The target is the penicillinase repressor from Planctomycetia.

Target sequence: MPEIDIDVTDTELSVLEILWAHPEGIAVREIVLKLYGRHEHSLHGGVKSFLDRLLEKGLVAVDKSGFAHRFSAVLDRQEFVGLQLKKMAESHFGGSLAPMLLSLVDQVKLSEKQRASIEKIIKNIKD

Starting nanobody, numbered sequentially along the chain: QVQLQESGGGLEQPGGSLRLSCATSGVTSNPPPLGWYRQAPGKQRELVATFVNGRRKVYADFVEGRFTISRDNAKNTVYLQMNGLRPEDTAVYYCHALIFNFLDFDLENYWGQGTQVTVSS

Folding the sequences together gives this model.
Amino acid sequence: MPEIDIDVTDTELSVLEILWAHPEGIAVREIVLKLYGRHEHSLHGGVKSFLDRLLEKGLVAVDKSGFAHRFSAVLDRQEFVGLQLKKMAESHFGGSLAPMLLSLVDQVKLSEKQRASIEKIIKNIKD
Amino acid sequence: QVQLQESGGGLEQPGGSLRLSCATSGVTSNPPPLGWYRQAPGKQRELVATFVNGRRKVYADFVEGRFTISRDNAKNTVYLQMNGLRPEDTAVYYCHALIFNFLDFDLENYWGQGTQVTVSS
């Protein structure tokens, strides 16, 4: 059974952001360029290490059929963020997304109309 | 509701071919990771080939170019063409989908019942 581990470092998330922008897959050389603005062989090993950790977490897949290995995200951004929100709700709100989201709404400066609209949407969320 | 039904397994000789089919239903408009895993007796289930988000095909190293994953969206079916079969390919082959449920924000694994592939030694 495939296991997905969404617990990522800031650097691993930066790599995922690049992969989400390239749904057809992207090679290590291009990832280095996008992360650092330049390509140096010394940076290649670091990026490969981030990709290896993301592979172990089930968040990245690799296509080894070409000269350069090409990497793709397994989940799209919306799916990943949804899992992060659920995990936060489990950790701090007893697994309930609605109380967590209402807590956020209370902390944001909203007009009465914006607040009412958002709270209606939140009430339709199933726990 | 998501349903996955495999077919096409059977007994083959080394070097032979089989084509596995997985009929899908209930899969939403964003194609999820959808593909094939296998499990030999006493071993862990392992990836064979899958589509991932963004239409990329991914193959396990042991495939060595012998298998091809494809799909027909009009028929809601994914295929695994298996050529150059070897005795070590003997396993139950499962269709698999990894689907995010937006109602409860959960990631769900869906499996078919499996189809047996046996390659004689």

Every structure and binding outcome here comes from computation, not experiment.

The first step puts histidine in place of the binder's Arg55, in CDR2, and phenylalanine in place of Asn109, in CDR3. Versus the starting design, this variant is probably the weaker binder. Neither molecule settles into a reliable pose, so contacts cannot explain the difference. The starting design remains the reference, the best design so far.

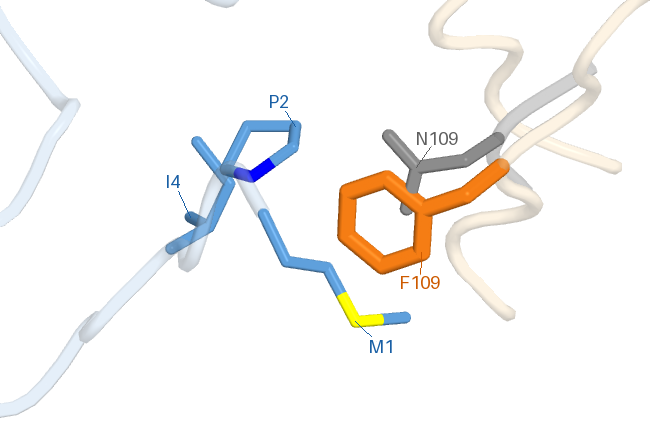
Phenylalanine in place of Asn109 near target Met1, Pro2 and Ile4, with the old side chain gray, the new one orange and target residues blue. Throughout, dashed lines are the polar contacts of just the one model drawn; some don't hold up in repeat predictions, and the text doesn't count them.

The predicted verdict on lysine in place of Pro32, in CDR1, with leucine in place of Arg56, in CDR2, is improved binding. A credible pose now appears. Lys32 forms a salt bridge with the target's helical Glu79, and Leu56 rests on its strand residues Asp63 and Ser72. Either could be responsible, and both enter the reference.

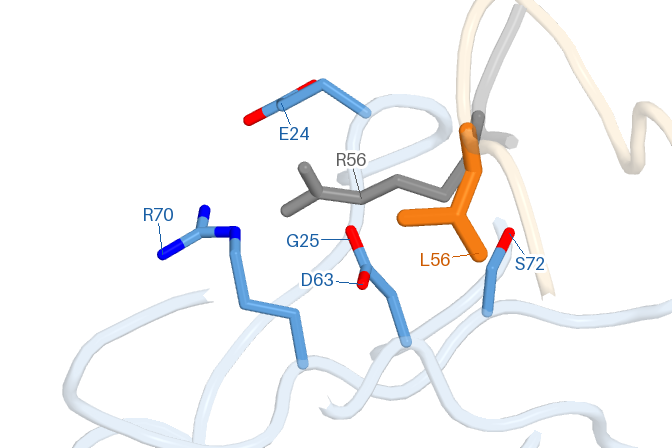
Leucine in place of Arg56, with target Glu24, Asp63, Arg70 and Ser72.

Introducing tryptophan in place of Phe102, in CDR3, increases predicted affinity. The phenylalanine has no consistent partner, whereas the tryptophan lies against the target's Gln78 and Glu79, presumably because its larger ring reaches that helix. The binder's Arg55 also picks up target Glu24. Trp102 is carried forward.

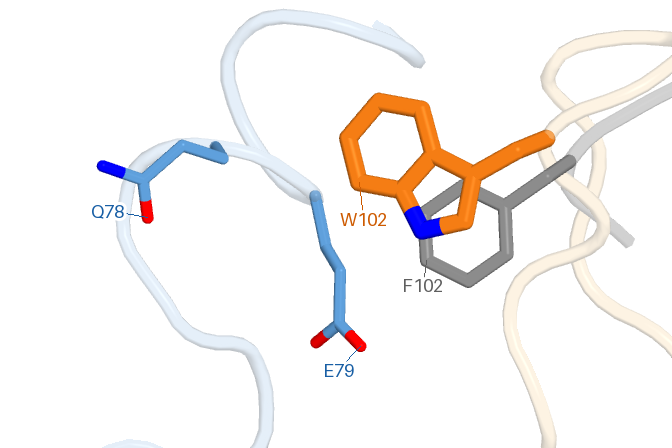
Tryptophan in place of Phe102, with target Gln78 and Glu79.

With leucine in place of Val58, in CDR2, and aspartate in place of Phe105, in CDR3, the nanobody is expected to perform far worse than the reference. Val58 normally touches the target's Val62, and Phe105 covers its Gly82, Leu97 and Ile125, but the variant has no dependable pose. A charge on that nonpolar patch is likely costly, though the leucine may share the blame. Both are dropped.

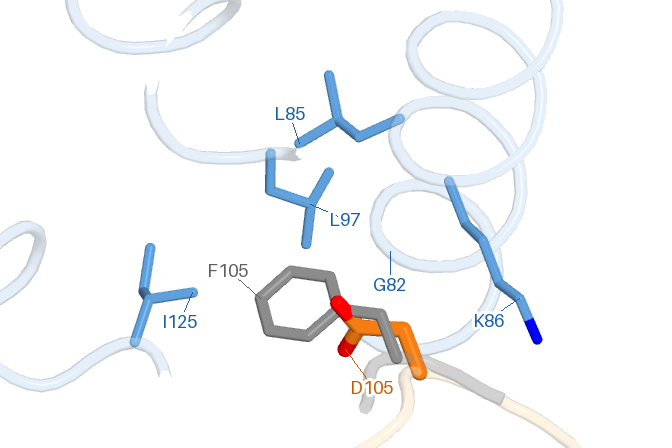
Aspartate in place of Phe105, with target Gly82, Lys86, Leu97 and Ile125.

A variant with serine in place of Asn101, in CDR3, is probably about as good a binder as the reference. Neither small polar residue keeps in contact with the target, which would explain the indifference. Asn101 stays.

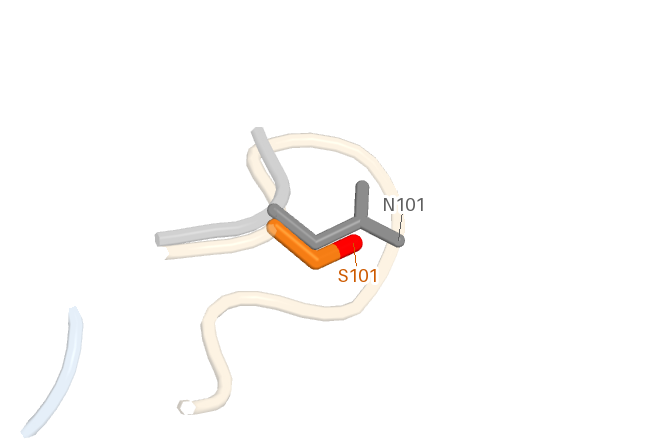
Serine in place of Asn101, with no target residue close enough to draw.

For phenylalanine in place of Val58, the computed verdict is greatly reduced binding. The valine sits against the target's Val62, while the ring only grazes it, and the binder's Leu56 loses target Ser72. Because this substitution comes alone, it suggests that bulk here unsettles CDR2 on the target's strands, and that the earlier leucine may have hurt too. The valine is retained.

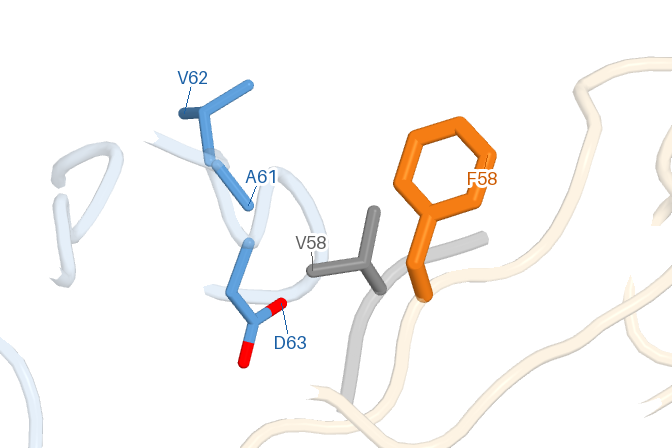
Phenylalanine in place of Val58, with target Ala61, Val62 and Asp63.

Putting isoleucine in place of Phe105 leaves predicted affinity about unchanged. The isoleucine keeps the target's Gly82 and Leu97, trades Ile125 for Leu83 and Lys86, and makes a backbone hydrogen bond to Lys86. Elsewhere the binder gains contacts through Lys32, Asn53 and His96 but loses others through Pro33, Arg55 and Phe100. These changes may cancel, and the reference keeps Phe105.

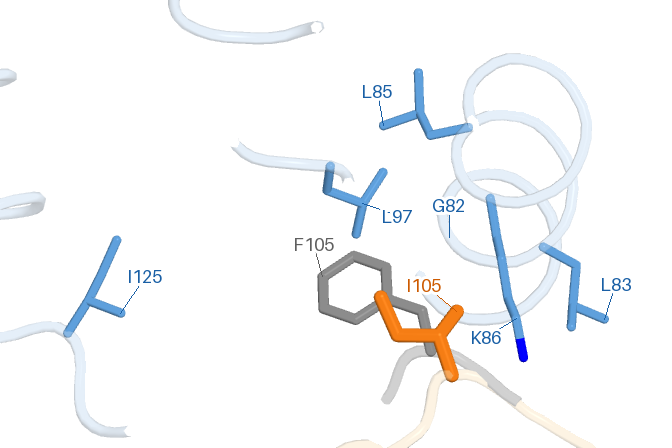
Isoleucine in place of Phe105, with target Gly82, Leu83, Lys86 and Leu97.

The form with leucine in place of Pro33, in CDR1, is predicted to perform better than the reference. Both residues contact the target's Val74, so the benefit seems indirect. The binder's Lys32 now also reaches target Val74 and Leu75, and its Asn53 hydrogen-bonds to the Val74 backbone, although Leu56 and Phe100 each lose a contact. Removing the rigid proline may let CDR1 settle better. Leu33 is adopted.

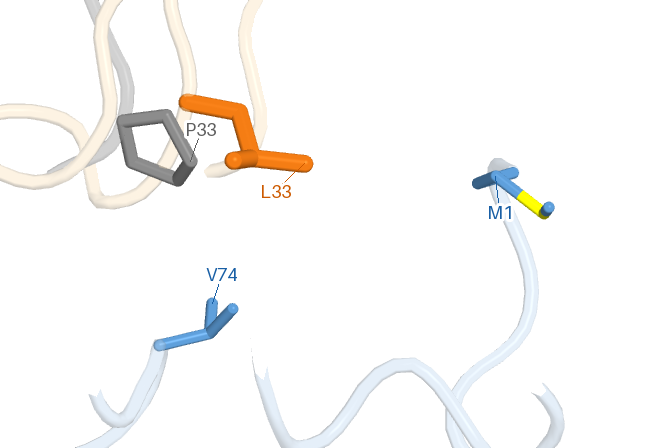
Leucine in place of Pro33, with target Met1 and Val74.

With histidine in place of Trp102 and serine in place of Leu107, both in CDR3, the variant is probably a weaker binder than the reference. The histidine hydrogen-bonds to the target's Glu79 but gives up Gln78. Leu107 nestles among the target's Ile4, Leu75 and Leu83, whereas serine merely brushes Ile4. Lost hydrophobic contact plausibly outweighs a new salt bridge from the binder's Asp106 to target Lys86. Neither substitution is kept.

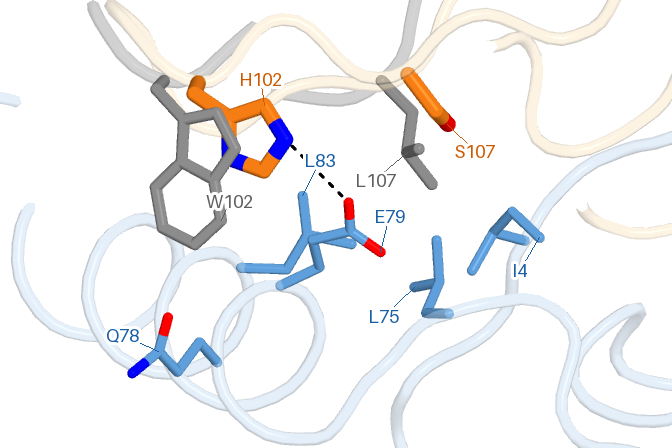
Histidine in place of Trp102 and serine in place of Leu107, with target Ile4, Leu75, Gln78, Glu79 and Leu83.

The next step pairs threonine in place of Lys57, in CDR2, with isoleucine in place of Phe105, and the modelled verdict is improved binding. Threonine, like lysine, hardly touches the target. Isoleucine keeps target Gly82, exchanges Leu97 for Leu83 and Lys86, and again makes the backbone hydrogen bond, while the binder's Leu56 recovers Ser72. Isoleucine alone was neutral earlier, so the gain could reflect the threonine, the combination or the Leu33 background. Both join the reference.

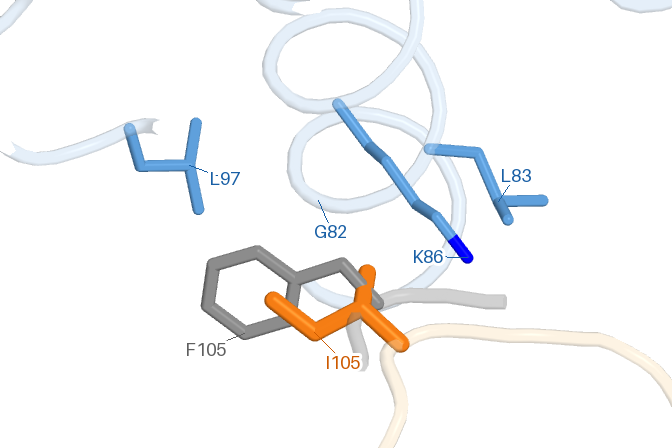
Isoleucine in place of Phe105, with target Gly82, Leu83, Lys86 and Leu97.

Introducing arginine in place of Leu56 and leucine in place of Ile105 decreases predicted affinity. Leu56 lies against the target's Glu24, Asp63, Arg70 and Ser72. Arginine gains a salt bridge to Asp63 and a hydrogen bond to the Glu24 backbone, but loses Ser72 and brings its positive charge close to Arg70. Leu105 shifts toward target Leu97, giving up Leu83 and Lys86 along with the hydrogen bond. Either repulsion or that shift could explain the decline, and the reference stands.

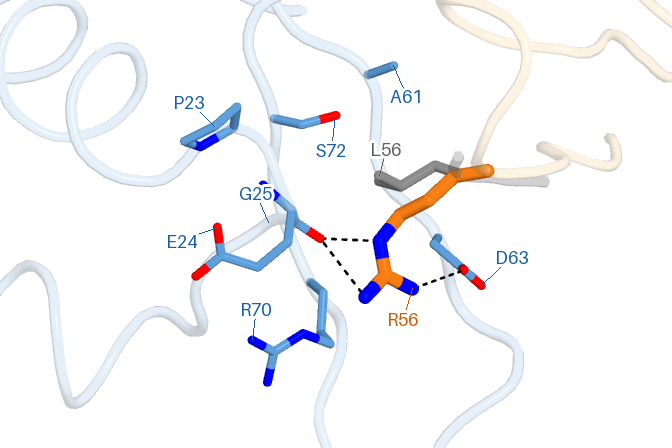
Arginine in place of Leu56, with target Glu24, Asp63, Arg70 and Ser72.

The form with tyrosine in place of Thr57 is expected to perform on a par with the reference. Threonine skims the target's Val62 and Asp63, and the variant makes a backbone hydrogen bond to Asp63. Such a bond needs no aromatic ring, so the larger side chain apparently adds little. Thr57 remains.

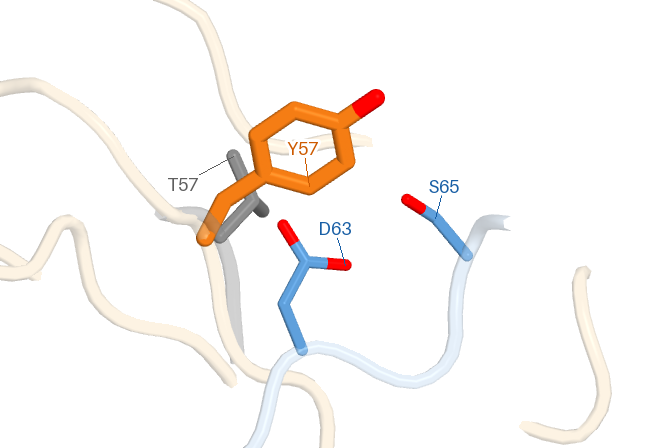
Tyrosine in place of Thr57, with target Asp63 and Ser65.

Versus the reference, a variant with lysine in place of Arg55 and tyrosine in place of Trp102 is probably an equally good binder. Lysine loosens the contact with the target's Pro23. Tyrosine loses target Gln78 but still lies on Glu79 and adds a hydrogen bond to it, perhaps a fair exchange. Neither is carried forward.

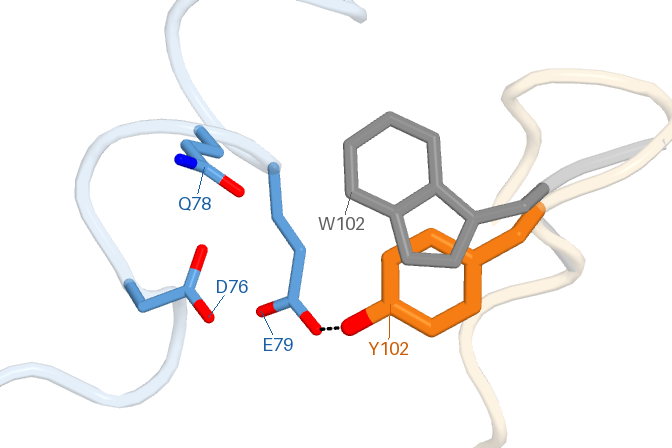
Tyrosine in place of Trp102, with target Asp76, Gln78 and Glu79.

The predicted verdict on glycine in place of Lys32, with tyrosine in place of Asn109, is reduced binding. Glycine forfeits the salt bridge to the target's Glu79 and nearly all the packing on Val74 and Leu75. The binder's Val52 and Arg55 also lose their contacts. Tyrosine, where asparagine only grazed target Pro2, engages Glu3 and Ile4 and hydrogen-bonds to the Ile4 backbone, but this and smaller gains seem not to compensate. Both are discarded.

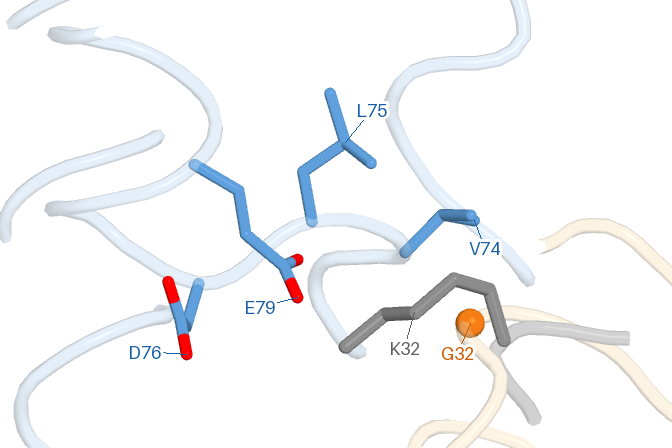
Glycine in place of Lys32, with target Val74, Leu75 and Glu79.

Putting isoleucine in place of Leu56 and aspartate in place of Val58 lowers computed affinity. Of the leucine's target partners, isoleucine keeps only Asp63, perhaps because it branches closer to the backbone. Aspartate, like valine in this reference, barely reaches the target's Ala61 and Val62, though it brings a charge near those nonpolar residues. The two effects cannot be separated, and the reference is unchanged.

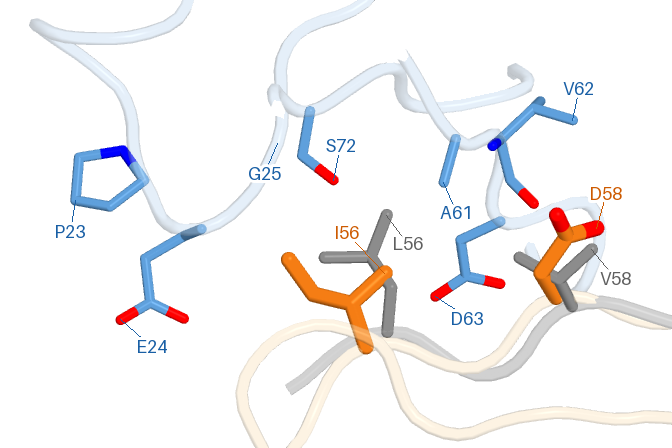
Isoleucine in place of Leu56 and aspartate in place of Val58, with target Glu24, Ala61, Val62, Asp63 and Ser72.

With tryptophan in place of His96 and glutamate in place of Asp106, both in CDR3, the nanobody is predicted to perform about as well as the reference. Tryptophan loses the histidine's contact with target Pro2, while the longer glutamate forms a salt bridge with target Lys86, which aspartate scarcely touches. The effects may offset each other or both be small. Neither is adopted.

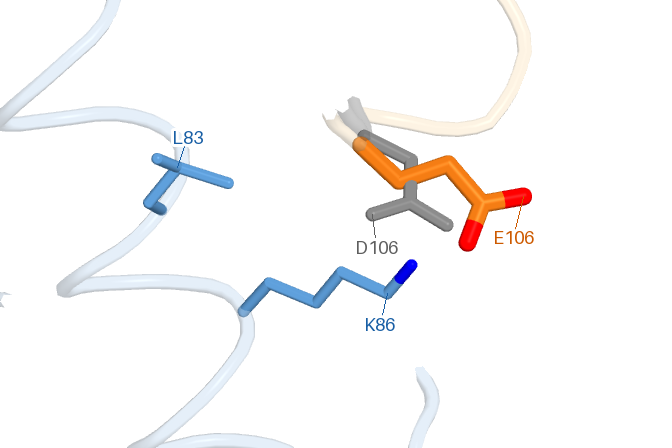
Glutamate in place of Asp106, with target Leu83 and Lys86.

A variant with leucine in place of both Val52, in CDR2, and Ile105 is probably a far weaker binder than the reference. Leu52 keeps the target's Val74 but loses Ala61, and the neighbouring Asn53 loses its hydrogen bonds to the target backbone at Ala73 and Val74. Leu105 again trades target Leu83 and Lys86 for Leu97. The steeper fall than in the earlier Leu105 variant hints that the longer residue at 52 displaces CDR2. Both are rejected.

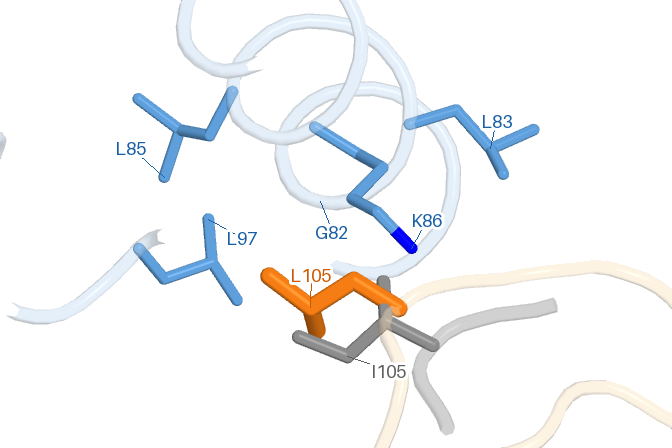
Leucine in place of Ile105, with target Gly82, Leu83, Lys86 and Leu97.

For glycine in place of Leu56 and phenylalanine in place of His96, the expected verdict is reduced binding. Glycine retains none of the leucine's contacts, phenylalanine lets go of target Pro2, and the binder's Val52 loses target Val74. Since the Trp96 variant shed Pro2 without a net penalty, the missing leucine is the likelier cause. The reference holds.

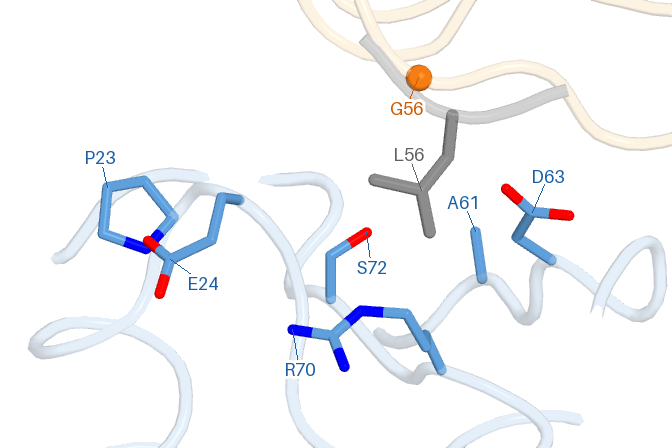
Glycine in place of Leu56, with target Glu24, Asp63, Arg70 and Ser72.

The best design overall carries Lys32, Leu33, Leu56, Thr57, Trp102 and Ile105. It is predicted to bind far better than the start, with a confidently modelled interface.

Final sequence: QVQLQESGGGLEQPGGSLRLSCATSGVTSNPKLLGWYRQAPGKQRELVATFVNGRLTVYADFVEGRFTISRDNAKNTVYLQMNGLRPEDTAVYYCHALIFNWLDIDLENYWGQGTQVTVSS

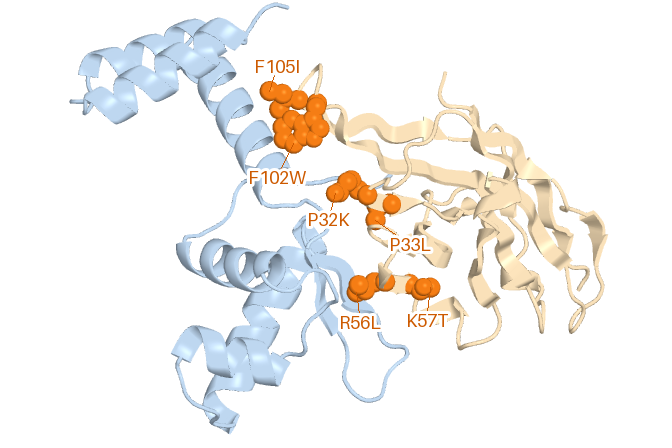
The final complex, with the target pale blue, the binder pale orange and side chains that differ from the start as orange spheres.

Along the target's helix from Gln78 to Lys86, the predictions favor a binder with lysine at 32 to pair with Glu79 and a large aromatic at 102, tryptophan or perhaps tyrosine. Nonpolar Phe100, Ile105 and Leu107 cover the target's Leu83 and its surroundings, while the binder's backbone at 104 and 105 hydrogen-bonds to Lys86. On the target's strands and adjoining loops, they favor compact valines at binder positions 52 and 58, Asn53 bonding to the target backbone, and uncharged leucine at 56 amid the mixed charges of Glu24, Asp63 and Arg70. Leucine is preferred over proline at 33, apparently indirectly. The framework contributes too, with Tyr37 and Trp111 on the target's N-terminus and Asp61 paired with its Lys64.

Binder positions 57 and 101 appear tolerant, and an added salt bridge or hydrogen bond does not guarantee a predicted gain. The clearest thing to avoid is a bulky ring at 58. Evidence from paired substitutions also argues against glycine at 32, arginine, isoleucine or glycine at 56, leucine at 52 or 105, aspartate at 105 and serine at 107.